# Side-chain replacements in a minibinder for a C-type lectin

The target is a C-type lectin from Eubrachyura.

Target sequence: MRGIAALAVASVAVGLASGQTRACQNGFVEVGGECLAFLASYGTWDNQLQSCTMVGGSLAKVTGDLHNAVYQHIIDSELTDKCFWIGGSDRLVEGQWKWENDQTDIPLGGPHWDPCEPEPEGGSSENYLAICPSMYYYKDYPGSSLHYAICQIF

Starting binder: QSEEEEERLEAIERFIEILEEQLEELLEDPGDEENQRIIEAIIEQIILLTYLKENGYSPRGLIFQ

Predicted complex (target, then binder):
């Protein structure tokens, strides 16, 4: 049931209180060596992307070791009942998933995509990535779905 | 203060205006359960953006801790 075990990644050298994170700007917090913010409102993918730009970032590129660090942060922060939009889409070329911030490819299959589903499904109508309970694997959704969001300052 | 800050504040105001227009359209047909969810989401985003405009990038109330 509980998903990905917390893998040891680069730990943040921070103090004990939540206000002791290292110098991420604009109120962002350090997660897995990156500066992230978990927005307290939800919306469509487009509206959440715009909200991220208004706080100085973009939708997060949750890949590599960062994916496990984000998962652990969601658990530690008791956000496990929420879905979060992230910055992946295949809106330009169906089936070719890319990160919005830098247009780099998102490989299909494990370890980031749910191994129990032949994702991505939905074809041309589910063009955007979110991560959701309980395992927080990548899953594709219509852009009109309402989710919270993870922003990142790159 | 700076030119970049003024441009950012103007962008926030413009986004709020767009969201307010979306909200007005949804309120013309408010009985749908799906419309109510979207209305709620838009109201929360406007509150977030208004707080940003008035307080800069303060994290209070805008992000989960």

All structures and binding outcomes here are computed predictions, with no experimental measurements behind them.

## Round 1: leucine 19 to phenylalanine, alanine 41 to methionine

With these replacements, one in each helix, the binder is predicted to hold the target about as firmly as before. Neither version settles into a reliable pose, so there are no contacts to compare. The starting design remains the running best.

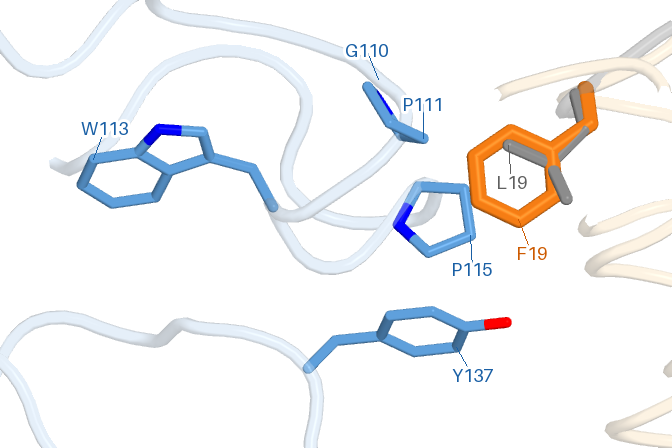
Leucine 19 to phenylalanine, with the old binder overlaid on the new pose: old side chain gray, new orange, and target residues, including Pro111, Trp113 and Tyr137, blue. Here and below, any dashes link polar atoms that lie close in one sampled model; the description keeps to bonds found in a majority of the models.

## Round 2: isoleucine 63 to valine

Put simply, isoleucine 63 to valine makes the modelled binder stick far more tightly. A defined pose appears, with Val63, in the binder's terminal loop, resting against target Gly27, Phe38 and Leu39. Valine keeps isoleucine's branching but is one carbon smaller, which may seat the loop better. This becomes the running best.

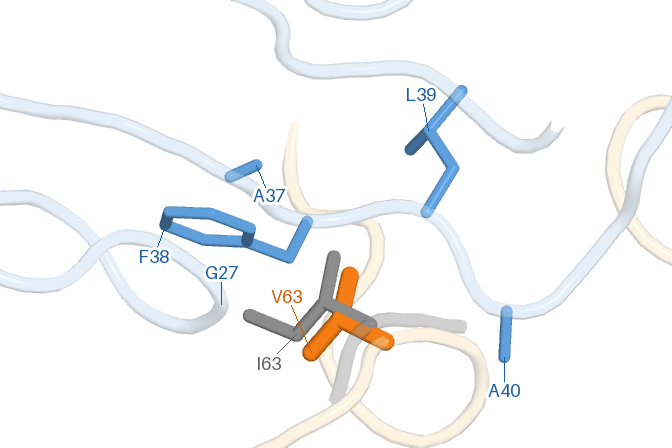
Isoleucine 63 to valine, beside target Gly27, Phe38 and Leu39.

## Round 3: glutamate 40 to phenylalanine

Glutamate 40 to phenylalanine seems to hurt predicted binding badly. Glu40, in the binder's second helix, lies against target Tyr42 and hydrogen-bonds to it. Phenylalanine cannot make that bond and adds bulk, either of which might explain why the pose becomes uncertain. The replacement is dropped.

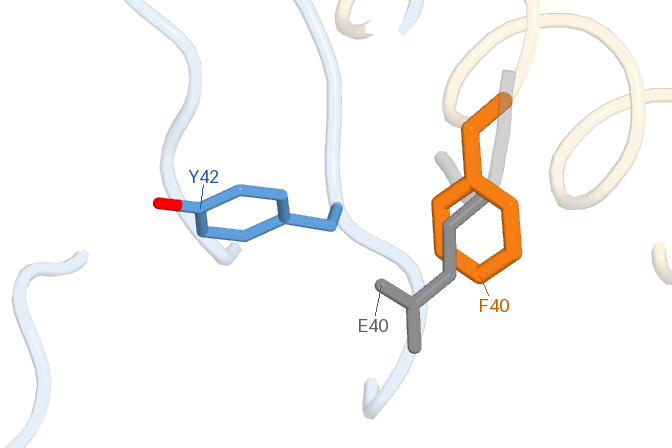
Glutamate 40 to phenylalanine, with target Tyr42.

## Round 4: isoleucine 12 to proline

With isoleucine 12 to proline in place, the binder is expected to bind far worse. Ile12, in its first helix, touches target Met54; the variant has no dependable pose. Proline lacks the backbone NH that helices use for hydrogen bonding, so it probably distorts this segment. The running best stands.

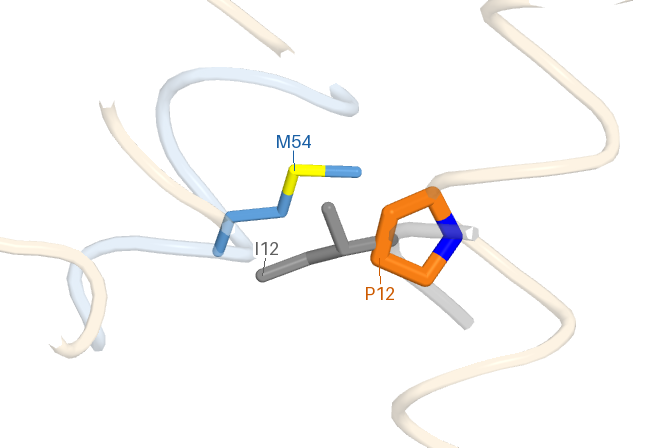
Isoleucine 12 to proline, with target Met54.

## Round 5: phenylalanine 64 to leucine

With phenylalanine 64 to leucine, the binder is predicted to hold the target far less firmly. Its loop residue Phe64 hydrogen-bonds backbone to backbone with target Phe38 and nestles among target Phe38, Leu39, Ala40, Leu79, Lys82, Phe84 and Tyr148. With leucine, no convincing pose remains. This version of the binder may depend on the ring to cover that largely hydrophobic patch. Phe64 stays.

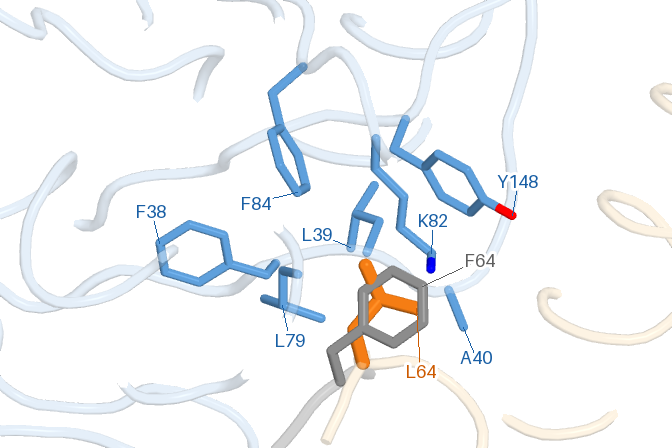
Phenylalanine 64 to leucine, among target Phe38, Leu79, Phe84 and Tyr148.

## Round 6: leucine 19 to isoleucine, glycine 56 to serine, arginine 60 to lysine

Together, these replacements make the modelled binder stick far less tightly. Beforehand, binder Leu19 grazes target Asn47; in the binder's loop, Arg60 leans on target Asn26 and Gly56 has no lasting contact. Afterwards the pose is unreliable. Losing glycine's flexibility could reshape the loop, but no replacement can be blamed individually. None is kept.

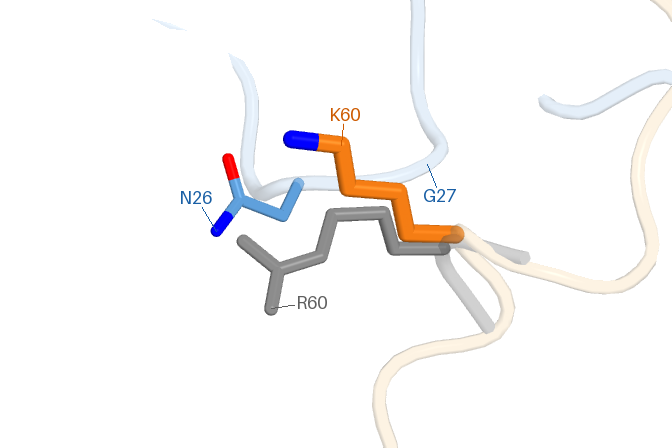
Arginine 60 to lysine, near target Asn26 and Gly27.

## Round 7: isoleucine 38 to phenylalanine, tyrosine 57 to glycine, serine 58 to aspartate

This combination seems to help predicted binding greatly. In the binder's second helix, Ile38 only brushes target Leu146, whereas the broader phenylalanine spreads across target Thr44, Ser144 and Leu146. The binder's loop gives up contacts: Gly57 loses tyrosine's packing against target Val55 and Gly56, and Asp58 loses serine's hydrogen bond to the target Asn26 backbone.

Elsewhere, binder Phe15 gains packing against target Ser51 and Met54, and binder Gln22 hydrogen-bonds to target Asn47. Binder Glu40 and Gln45 lose their bonds to target Tyr42 and Asn47, respectively. Better helix packing may outweigh these losses, though the credit belongs to the whole set, which enters the running best.

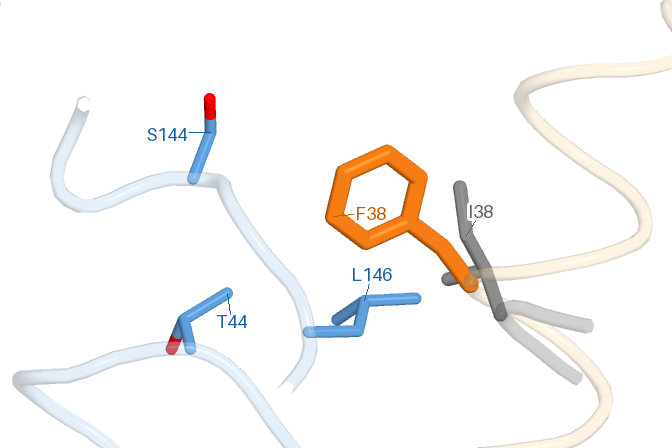
Isoleucine 38 to phenylalanine, with target Thr44, Ser144 and Leu146.

## Round 8: arginine 37 to glutamate

With arginine 37 to glutamate in place, the binder is expected to bind about the same. Arg37, in its second helix, rests on target Leu146, which the shorter glutamate hardly reaches. Neither that contact nor the sign of the charge appears decisive. The running best is unchanged.

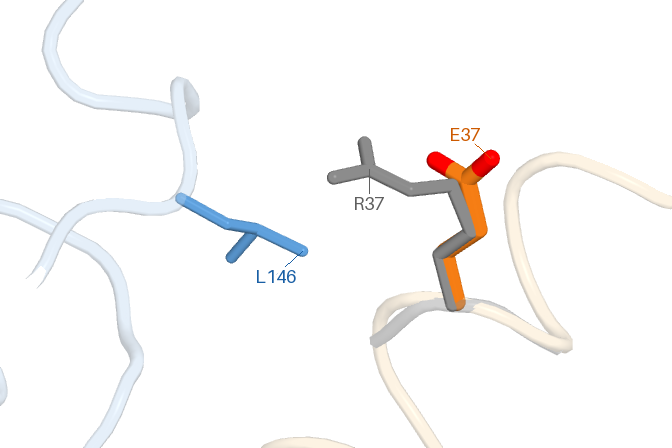
Arginine 37 to glutamate, beside target Leu146.

## Round 9: aspartate 58 to serine, proline 59 to serine, valine 63 to isoleucine

With these loop replacements, the binder is predicted to hold the target far less firmly. Binder position 58 still just grazes target Asn26. Binder Ser59 keeps proline's contact with target Val55 and forms hydrogen bonds to Asn26, while binder Arg60 loses its packing there. Binder Ile63 still touches target Gly27 but exchanges target Phe38 for Phe28 and Ala37.

New hydrogen bonds evidently do not guarantee improvement. The result fits the valine preference of round 2, although losing proline's rigidity may also matter. The set is discarded.

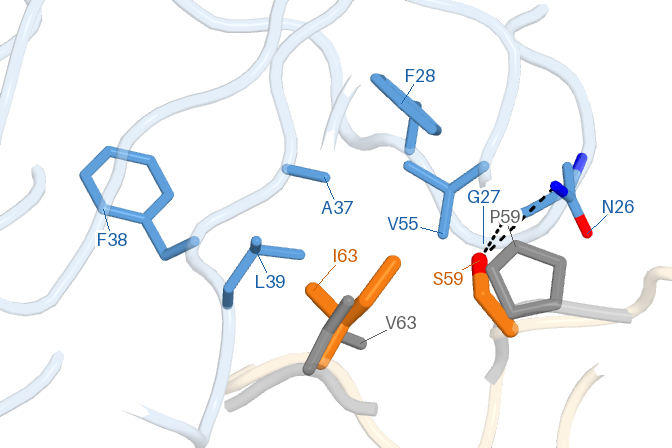
Valine 63 to isoleucine and proline 59 to serine, with target Asn26, Phe28, Ala37, Phe38 and Val55.

## Round 10: isoleucine 12 to valine

Put simply, isoleucine 12 to valine leaves the modelled binder sticking much as before. Both side chains meet target Met54. A smaller hydrophobic residue thus seems sufficient, supporting the idea that proline's problem lies in the backbone. The running best keeps Ile12.

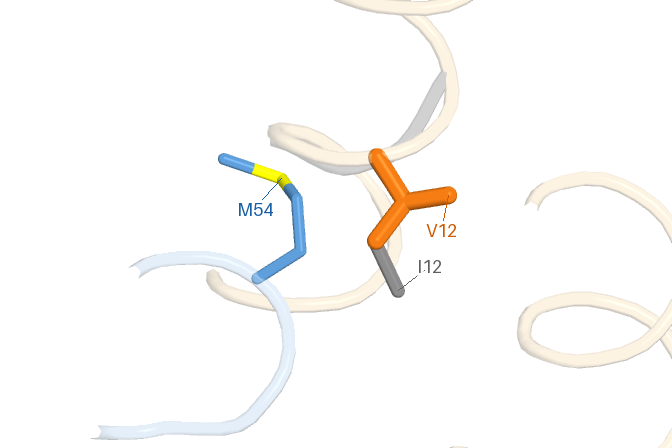
Isoleucine 12 to valine, beside target Met54.

## Round 11: leucine 19 to serine, phenylalanine 38 to leucine

This pair seems to hurt predicted binding severely. Binder Ser19 loses a faint contact with target Asn47, and binder Leu38 merely skims target Thr44 and Leu146. Binder Phe15 leaves target Asn47 and Ser51, binder Gln22 loses its hydrogen bond, and the earlier bonds of binder Glu40 and Gln45 return.

This partial reversal of round 7 suggests that the ring helps position both helices, although serine could also destabilize the first. Neither replacement is kept.

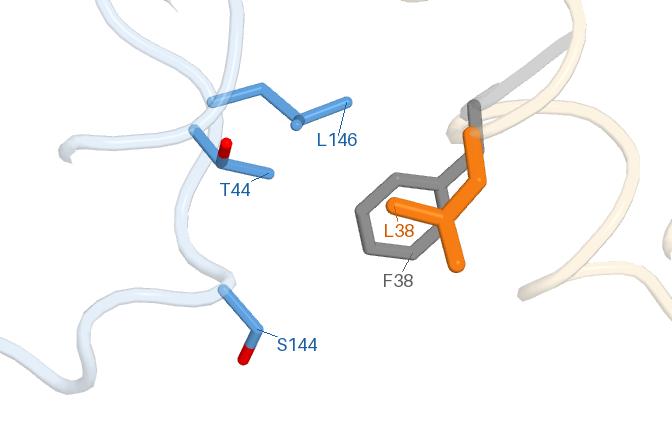
Phenylalanine 38 to leucine, with target Thr44, Ser144 and Leu146.

## Round 12: glutamate 44 to aspartate, glutamine 45 to leucine, phenylalanine 64 to isoleucine

With these in place, the binder is expected to bind about equally well. In its second helix, Asp44 loses slight contacts with target Ala40 and Ser41, and Leu45 cannot make glutamine's hydrogen bonds to target Gln48 and Ser51. Binder Ile64 retains the backbone bond and most of the packing, but misses target Tyr148. Binder Leu48 gains contact with target Ala40, perhaps compensating. The running best stands.

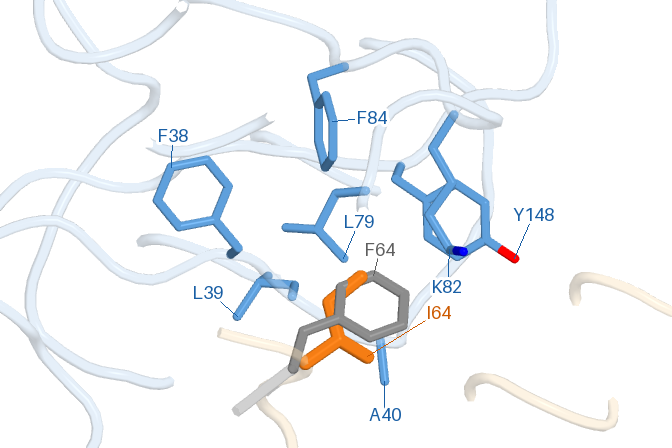
Phenylalanine 64 to isoleucine, among target Phe38, Leu79, Lys82 and Tyr148.

## Round 13: arginine 8 to proline, phenylalanine 15 to tryptophan, proline 59 to lysine

With these replacements, the binder is predicted to hold the target less firmly. In its first helix, Pro8 loses arginine's light touch on target Met54, Val55 and Gly56, and Trp15 keeps target Asn47, Gln50 and Met54 but loses Ser51. Binder Lys59 adds hydrogen bonds to target Gln25 and Asn26. A strained helix, an oversized ring or a looser loop could each outweigh those additions. None is carried forward.

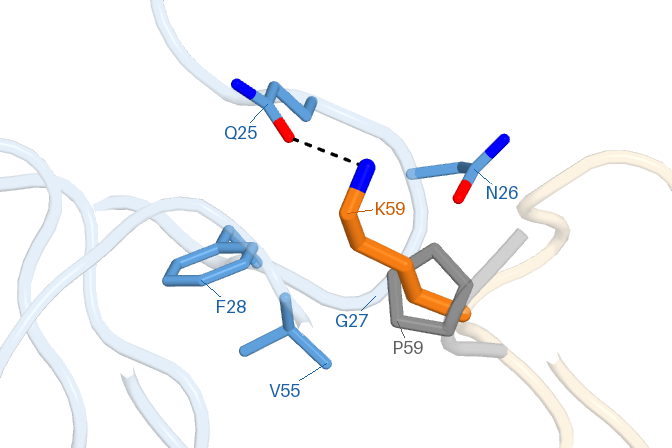
Proline 59 to lysine, with target Gln25, Asn26, Phe28 and Val55.

## Round 14: arginine 8 to glycine, phenylalanine 64 to leucine

In short, this pair leaves the modelled binder sticking about as before. Binder Gly8 sheds only marginal contacts. Binder Leu64 keeps the backbone bond to target Phe38 and fills the same patch, touching target Phe84 instead of Tyr148.

Compare round 5, where the same leucine costs the pose. Plausibly, the helix contacts gained since then make the ring less essential, though Gly8 may contribute. The running best is unchanged.

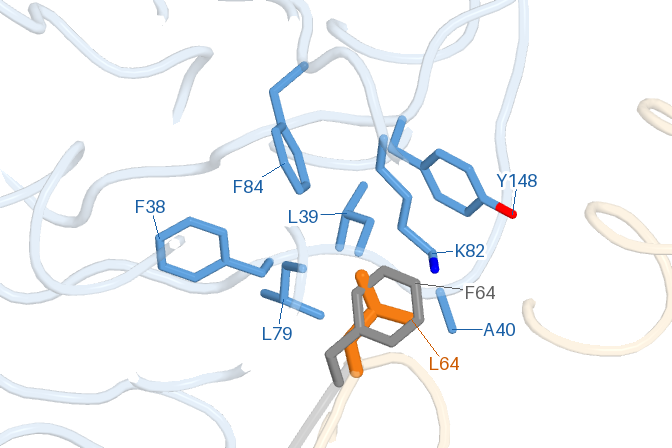
Phenylalanine 64 to leucine, with target Phe38, Leu39, Phe84 and Tyr148.

## Round 15: alanine 41 to leucine, leucine 48 to glutamine, proline 59 to leucine

These replacements seem to hurt predicted binding greatly. Beforehand, binder Ala41 fits against target Tyr42 and Leu146, binder Leu48 against target Ser41, and binder Pro59 against target Asn26 and Val55. Afterwards no trustworthy pose emerges. Crowding at position 41 or a less rigid loop are possible causes, but the effects cannot be separated. The set is dropped.

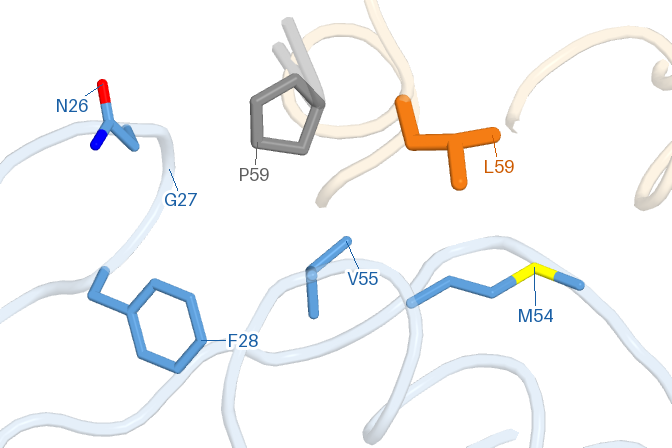
Proline 59 to leucine, near target Asn26, Met54 and Val55.

## Round 16: leucine 48 to alanine, tyrosine 51 to leucine

With these second-helix replacements in place, the binder is expected to bind better. Binder Ala48 gives up leucine's contact with target Ser41, and binder position 51 has no persistent target contact either way. The contacts do not explain the gain; both new residues favor helices, which might help. This becomes the running best.

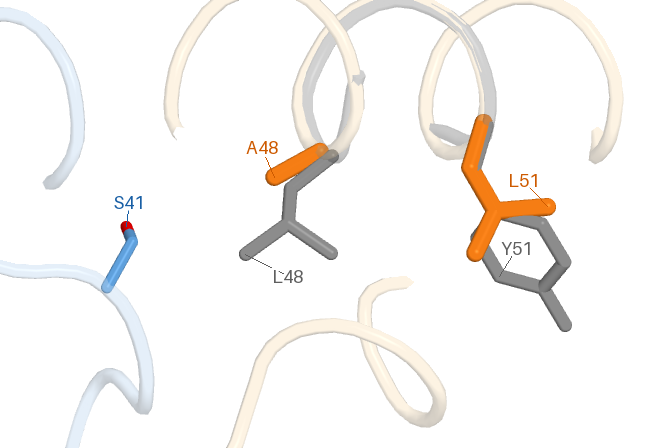
Leucine 48 to alanine and tyrosine 51 to leucine, with target Ser41.

## The overall best design

The best design combines the replacements of rounds 2, 7 and 16, and is predicted to bind far better than the start, with a well-defined interface.

Final binder: QSEEEEERLEAIERFIEILEEQLEELLEDPGDEENQRFIEAIIEQIIALTLLKENGGDPRGLVFQ

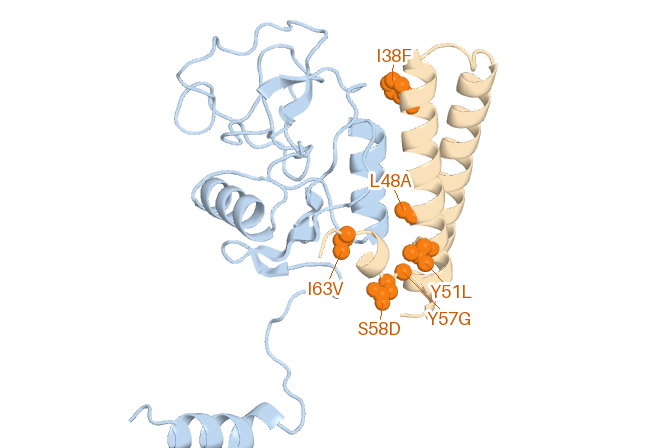
The final complex, with the target pale blue, the binder pale orange and side chains that differ from the start as orange spheres.

## What this target wants from a binder

The predictions favor a loop lying along target residues 38 to 40, secured by backbone hydrogen bonds from binder Leu62 and Phe64. Binder position 63 suits valine over isoleucine, and position 64 suits a large hydrophobic residue. Phenylalanine is safest there, with leucine and isoleucine tolerated in later combinations.

On the helices, the favored design places binder Phe38 against target Thr44, Ser144 and Leu146, and the small binder Ala41 against target Tyr42 and Leu146. Hydrophobic binder residues Ala11, Ile12, Phe15, Leu49 and Leu52 surround target Met54. Binder Gln22 hydrogen-bonds to target Asn47, while binder Arg8, Arg37 and Gln45 make contacts but appear replaceable.

The predictions disfavor proline in the binder's first helix and phenylalanine at its position 40. Every combination that replaces binder Pro59 or shrinks binder Phe38 also fares worse, even where it adds hydrogen bonds.